Side-chain changes in a minibinder against a pyrophosphokinase

The target was 2-amino-4-hydroxy-6-hydroxymethyldihydropteridine pyrophosphokinase from Alphaproteobacteria.

Target sequence: MSGVPEAAGRPFADTLVALGANLPAADGTGPLEACRRAAAALDGICGLPLVALSNWWETPADPPDPRSPPYVNGVARLRGTADPLALLRALQAIEDAAGRVRPYPNAPRTLDLDLIAVGGTVRGAPDPVLPHPRAHLRRFVLLPLAEVAPGWRHPVEGPVEALLERLPPMPMRRL

Starting binder sequence: MTEYERDREYLLDYLYDLIKERMRELRKLAEEYGAKGGNPEAKAYEAEIKMLHRIMLALQAEERRDAARRAQ

All structures and effects on binding described here were computed, and none has been tested at the bench.

1. With D13→T and L57→V in the binder, predicted affinity turned out about the same as for the starting design, which remained the current lead. D13, on the binder's first helix, had formed salt bridges with the target's R134 and R138; the neutral threonine gave these up and hydrogen-bonded to target N106. On the second helix, L57 had rested against target G124, whereas the shorter valine found no lasting partner. Binder E9 also came near the like-charged D62 of the target. Either the lost contacts mattered little here or the new hydrogen bond made up for them.

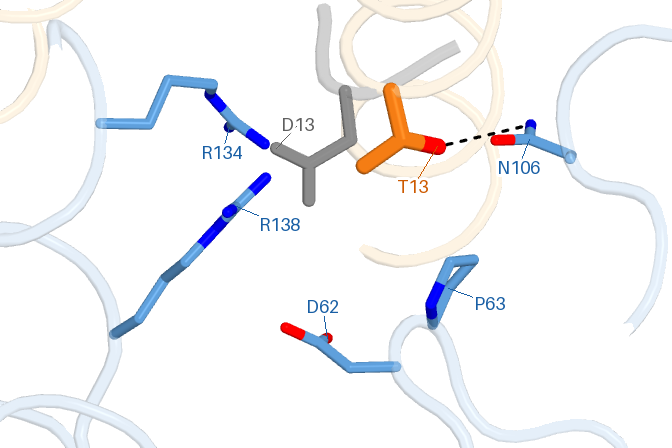
D13→T near target D62, P63, N106, R134 and R138, with the old side chain in gray, the new one in orange and target residues in blue. In every panel, a dashed line is a polar contact in that particular model; the text follows the consensus of the predictions, so the two can differ.

2. Modelled binding strength for the K28→R, E31→A variant seemed level with the current lead, and the changes were not kept. These first-helix positions had formed salt bridges with a target helix, K28 with D96 and E31 with R89. Neither replacement held a steady contact, although arginine kept the positive charge, and binder M1 now lay against target P168. The salt bridges appeared dispensable, as solvent-exposed ion pairs often are.

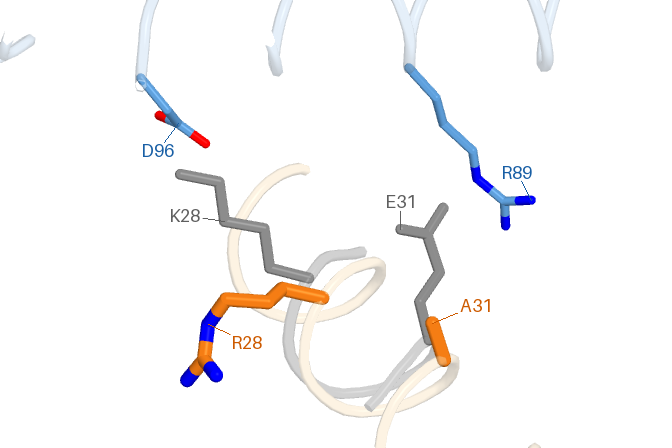
K28→R and E31→A, shown with target R89 and D96.

3. Under Y16→W and R24→F, interaction with the target was predicted to be strongly disfavoured, and the variant was set aside. The model could not place it reliably. In the current lead, binder Y16 lay against target P133 and R134, while binder R24 paired with target E95 and D96, hydrogen-bonded to the Q92 backbone and leaned on Q92, E95 and R100. Phenylalanine could supply neither the charge nor the hydrogen bond, and tryptophan may have been too bulky, but their effects could not be separated.

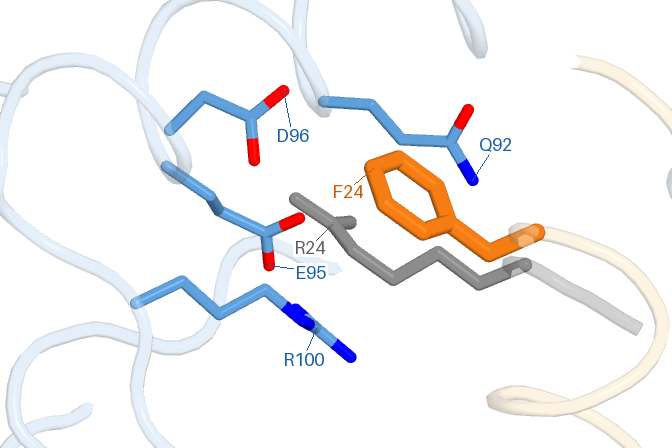
R24→F, shown with target Q92, E95, D96 and R100.

4. The variant carrying R27→S and R64→L was classed by the prediction as strongly affinity-reducing and was dropped. Binder R27 had lain against target L85 and formed a salt bridge with D127; serine only grazed target R89. Binder R64 had just brushed target E157, and leucine made no lasting contact. The second helix also loosened, with H53 losing its hold on target G124 and D127, and L57 leaving G124. Arginine at 27 may have helped to steady that target loop, although a cost from L64 could not be excluded.

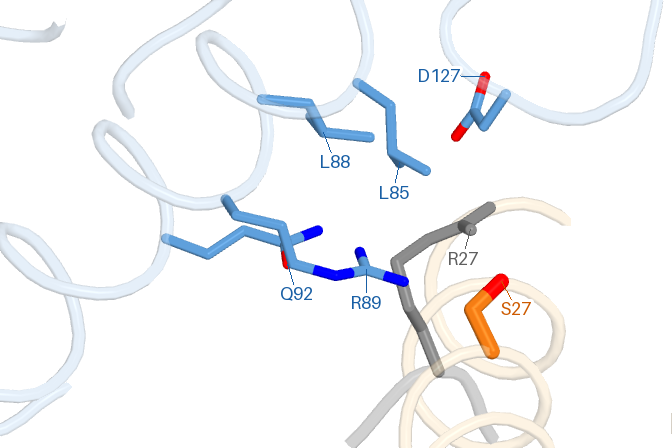
R27→S, shown with target L85, L88, R89, Q92 and D127.

5. The model indicated that E9→F and H53→T strengthened the interface, and this variant became the current lead. Binder position 9 exchanged a salt bridge with target R134 for nonpolar contact with L137, a natural partner for an aromatic ring. Nearby, binder Y10 gained a hydrogen bond and packing with target D62, and binder D13 settled against R134. Binder H53 had hydrogen-bonded to the target G124 backbone and covered A125, P126, D127 and V129, whereas threonine touched this loop only lightly. The visible gains clustered around position 9, but that did not establish which change was responsible.

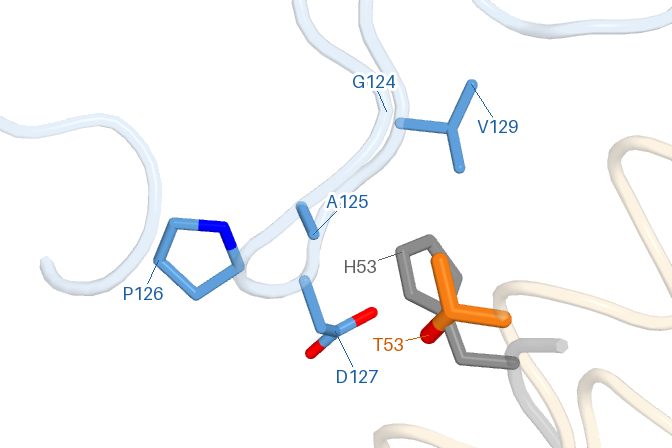
H53→T, shown with target G124, A125, P126, D127 and V129.

6. The D13→K, E21→D variant was expected to associate far less readily than the current lead and was not pursued. Lysine at binder position 13 lost the aspartate's salt bridges to target R134 and R138 and found nothing in their place. The shorter acid at 21 still paired with target R100 and R102 but no longer packed against R102, and binder D17 lost its own bridge to that arginine. Since neutral threonine had been tolerated at 13, introducing a positive charge beside the target's arginines was a likelier problem than simply removing the acid. Shortening E21 may have added to it.

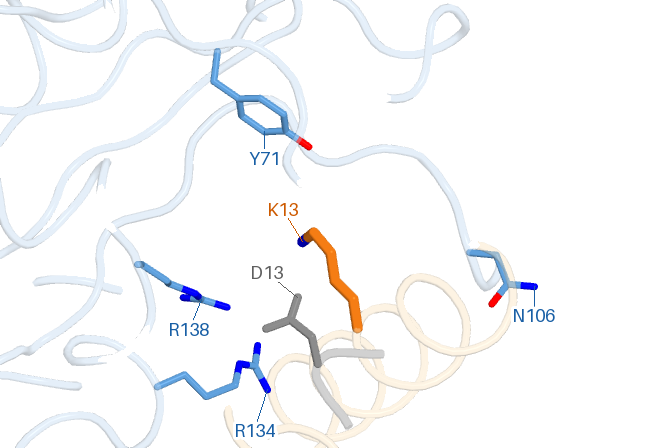
D13→K, shown with target Y71, N106, R134 and R138.

7. Computed affinity following R24→L and R27→L turned out lower, so the current lead stood. The binder adopted a different pose, in which L24 merely skimmed target D127 and L27 had no consistent partner. Gone were the salt bridges from R24 to target E95 and D96, its hydrogen bond to Q92, and the contacts of R27 with L85 and D127. Leucine could mimic the aliphatic stem of arginine but not its charged tip, which suggested that these polar contacts had helped to set the register of the first helix.

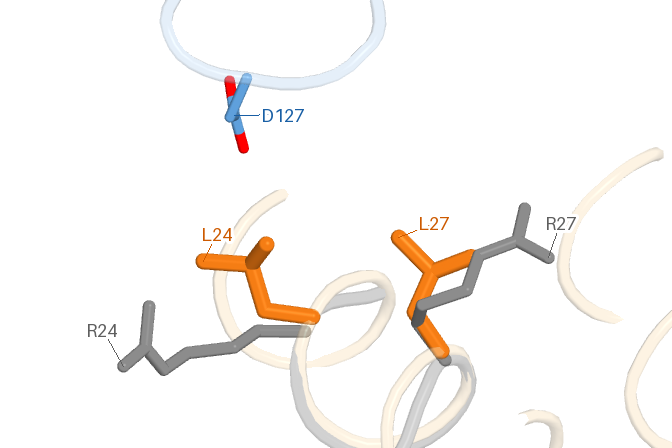
R24→L and R27→L near target D127, with the earlier binder superposed on the new pose.

8. Predicted binding strength for the F9→A, R64→K variant seemed on a par with the current lead, which was retained. Lysine at binder position 64 preserved the salt bridge that arginine made to target E157 in the current lead. Alanine at 9 left target L137 and touched P63, and the recently gained contacts of binder Y10 with D62 and D13 with R134 disappeared. Meanwhile binder T53 settled against target A125 and P126 and hydrogen-bonded to the D127 backbone. Gains in one region may have offset losses in the other; in any case, a ring at 9 was not essential.

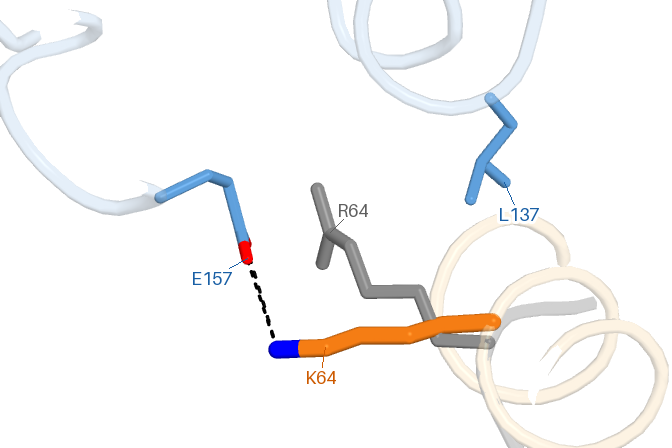
R64→K near target L137 and E157, with the earlier binder superposed on the new pose.

9. Under M23→L and K50→L, the modelled interaction was favoured, and the variant took over as the current lead. Binder K50 had made no steady contact, but leucine there lay against target P126, whose nonpolar ring suited it. Leucine at 23 touched target D127 more lightly than methionine had. Binder T53 packed against A125 and P126 and hydrogen-bonded to the D127 backbone, while binder I49 left D127 and E63 lost its bridge to target R134. The same T53 contacts had appeared in variant 8 without a net gain, making L50 an attractive explanation, though it was never tested apart from L23.

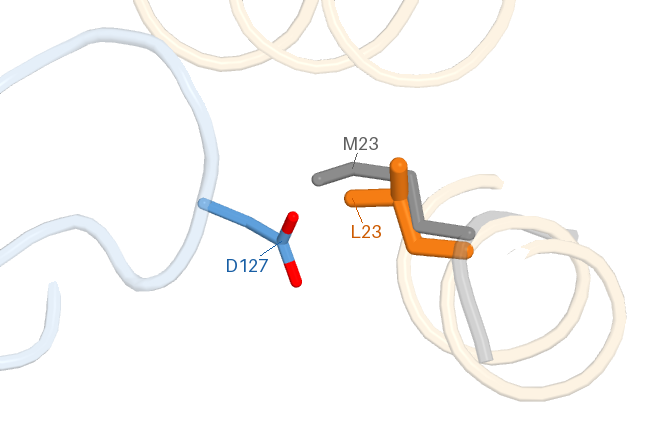
M23→L, shown with target D127.

10. For Y16→R with D17→N, the computed verdict was a large loss of affinity, and neither change was kept. No dependable binding mode emerged. In the current lead, binder Y16 hydrogen-bonded to target H132 and nestled against H132, P133 and R134, while binder D17 paired with target R102 and R109. Together the changes removed a ring and an acid and added a positive charge, probably a poor match for such an arginine-rich surface.

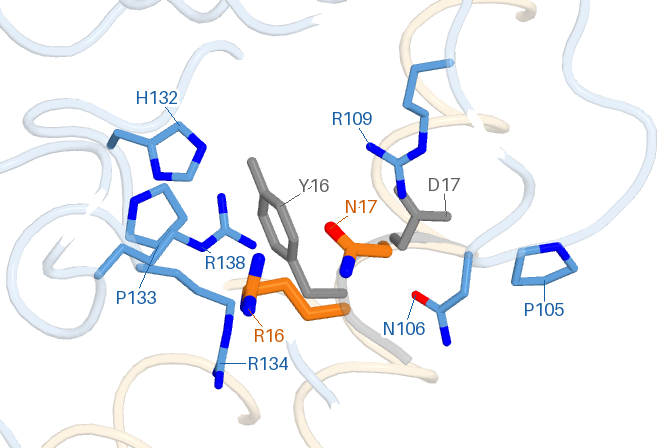
Y16→R and D17→N superposed on the earlier design's pose, with target P105, N106, R109, H132, P133, R134 and R138.

11. According to the model, Y10→M and R24→A greatly weakened the interface, leaving the current lead in place. The position of the binder was again uncertain. Binder Y10 had hydrogen-bonded to target D62 and packed against D62 and P63, and methionine lacked both its hydroxyl and its flat ring. Alanine at 24 could not reach target E95 or D96 as arginine had. Losing attachments at such widely separated points on the first helix plausibly left it poorly anchored.

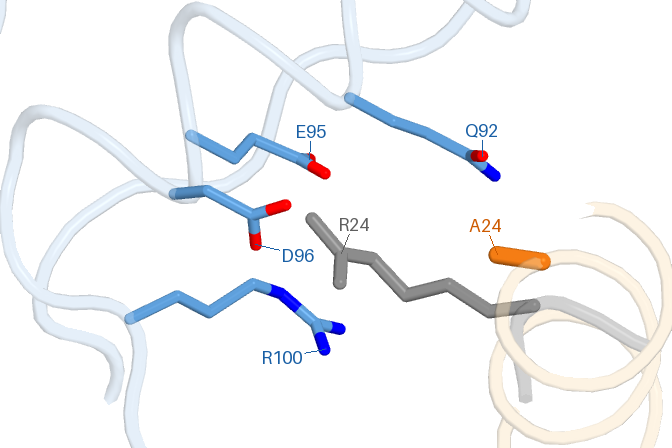
R24→A superposed on the earlier design's pose, with target Q92, E95, D96 and R100.

12. The R24→A, E63→D variant was predicted to associate much less readily than the current lead and was discarded. Binder A24 retained only a backbone hydrogen bond with target Q92, without the salt bridges to E95 and D96. Aspartate at binder position 63 kept the glutamate's contact with target L137 and added a bridge to R134. Binder Y10 and L18 picked up target P64 and P105, respectively, but Y16 lost H132. With position 63 apparently well accommodated, the missing arginine was the more likely cause.

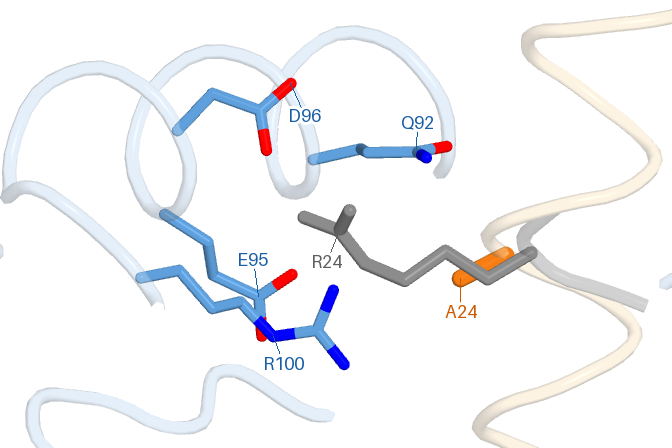
R24→A, shown with target Q92, E95, D96 and R100.

13. Following Y10→M and Y16→R, predicted affinity turned out far lower, and the current lead was unchanged. The model gave no trustworthy placement. The binder had lost the tyrosine that engaged target D62 and P63, along with the one that engaged H132, P133 and R134. Because D17 and R24 were both still present, they evidently could not secure the modelled complex against this pair of changes. The share due to each tyrosine remained unresolved.

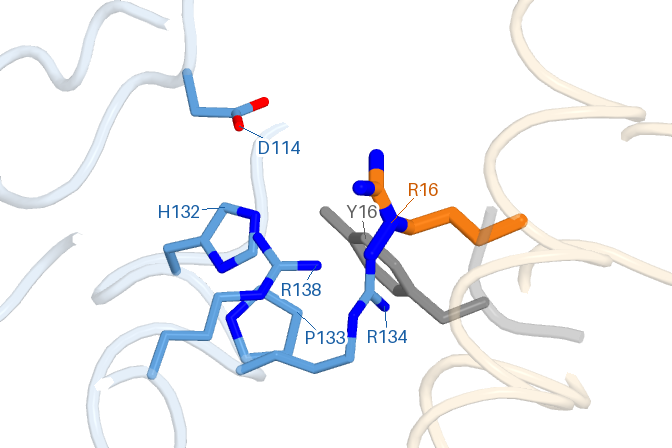
Y16→R, shown with target D114, H132, P133, R134 and R138.

14. Computed binding strength for the K28→T, L57→F variant seemed well below that of the current lead, so it was not carried forward. Threonine at binder position 28 lost the salt bridge to target D96. Phenylalanine at 57 kept the leucine's contact with target G124 but not with V129. That bridge had been expendable in variant 2, and valine had been tolerated at 57, so the rigid ring may have fitted poorly. Threonine is also a weaker helix former than lysine. The contacts alone did not account for so large a drop.

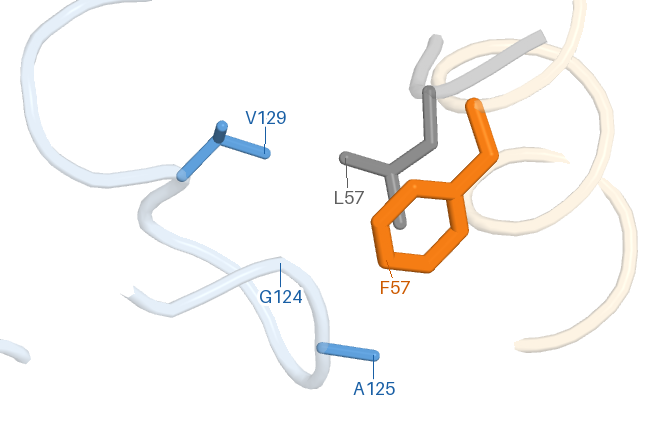
L57→F, shown with target G124, A125 and V129.

15. With F9→I and Y10→K, the interaction was expected to be heavily disfavoured, and the current lead was kept. Binder I9 lost the contact with target L137, and K10 still touched target P63 but did not engage D62 despite its complementary charge. Binder Y16 lost H132, and D13 no longer packed against R134. New hydrogen bonds from binder D17 and Q60 to the target backbone at N106 and P133, and a bridge from binder E63 to R134, did not compensate. Since alanine had been tolerated at 9, loss of Y10 was the stronger suspect.

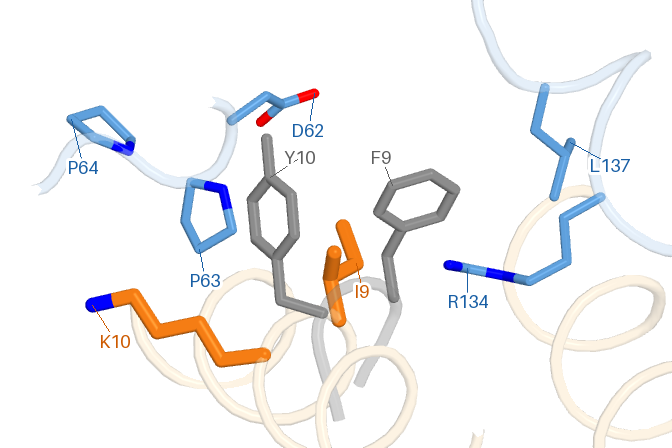
F9→I and Y10→K, shown with target D62, P63, P64, R134 and L137.

16. The combination of Y16→L and R24→H fell into the strongly affinity-reducing class in the prediction and was not adopted. The binder moved to another pose. Its L16 still rested on target R134 but lacked the tyrosine's contacts with H132 and P133. Its H24 only glanced off target R109, having left Q92, E95 and D96. Leucine offered no hydroxyl, and histidine was shorter than arginine and probably mostly uncharged, so neither seemed able to hold the original register.

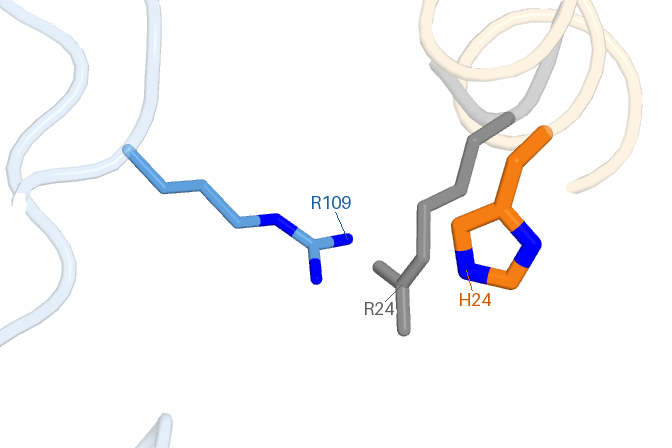
R24→H near target R109, with the earlier binder superposed on the new pose.

The best design overall was variant 9, carrying E9→F, M23→L, K50→L and H53→T. It was predicted to bind far better than the starting design, and its interface was modelled with confidence.

Final binder sequence: MTEYERDRFYLLDYLYDLIKERLRELRKLAEEYGAKGGNPEAKAYEAEILMLTRIMLALQAEERRDAARRAQ

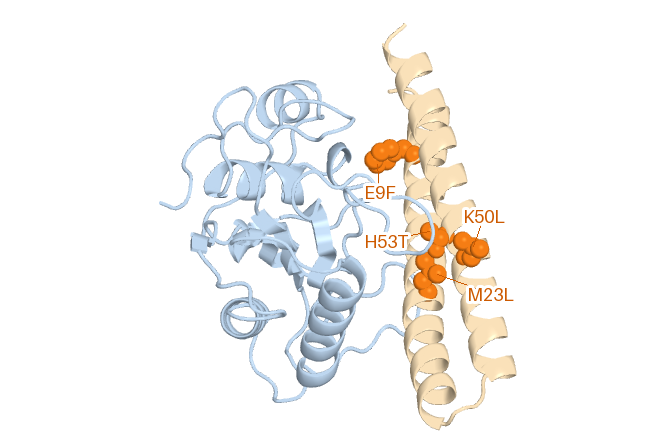
The final complex, with the target in pale blue, the binder in pale orange and the side chains that differ from the start as orange spheres.

The predictions favoured a first helix with arginine at 24, facing target Q92, E95 and D96, and tyrosines at 10 and 16, against target D62 and P63 and the H132 to R134 stretch. Every variant that replaced one of these fared worse, although always alongside a second change. The same held for arginine at 27, beside target D127. Acids at binder positions 13, 17 and 21 complemented the target's R100, R102, R109, R134 and R138, with a neutral residue tolerated at 13.

The predicted gains came with phenylalanine at binder position 9, against target L137, and leucine at 50, against target P126, paired respectively with threonine at 53 and leucine at 23. An aliphatic residue at 57 and a basic one at 64 were compatible with the modelled interface, while the salt bridges from 28 and 31 appeared optional. The predictions argued against placing positive charge at binder positions 13 or 16, stripping it from 24 or 27, giving up either anchoring tyrosine and, more tentatively, putting an aromatic ring at 57.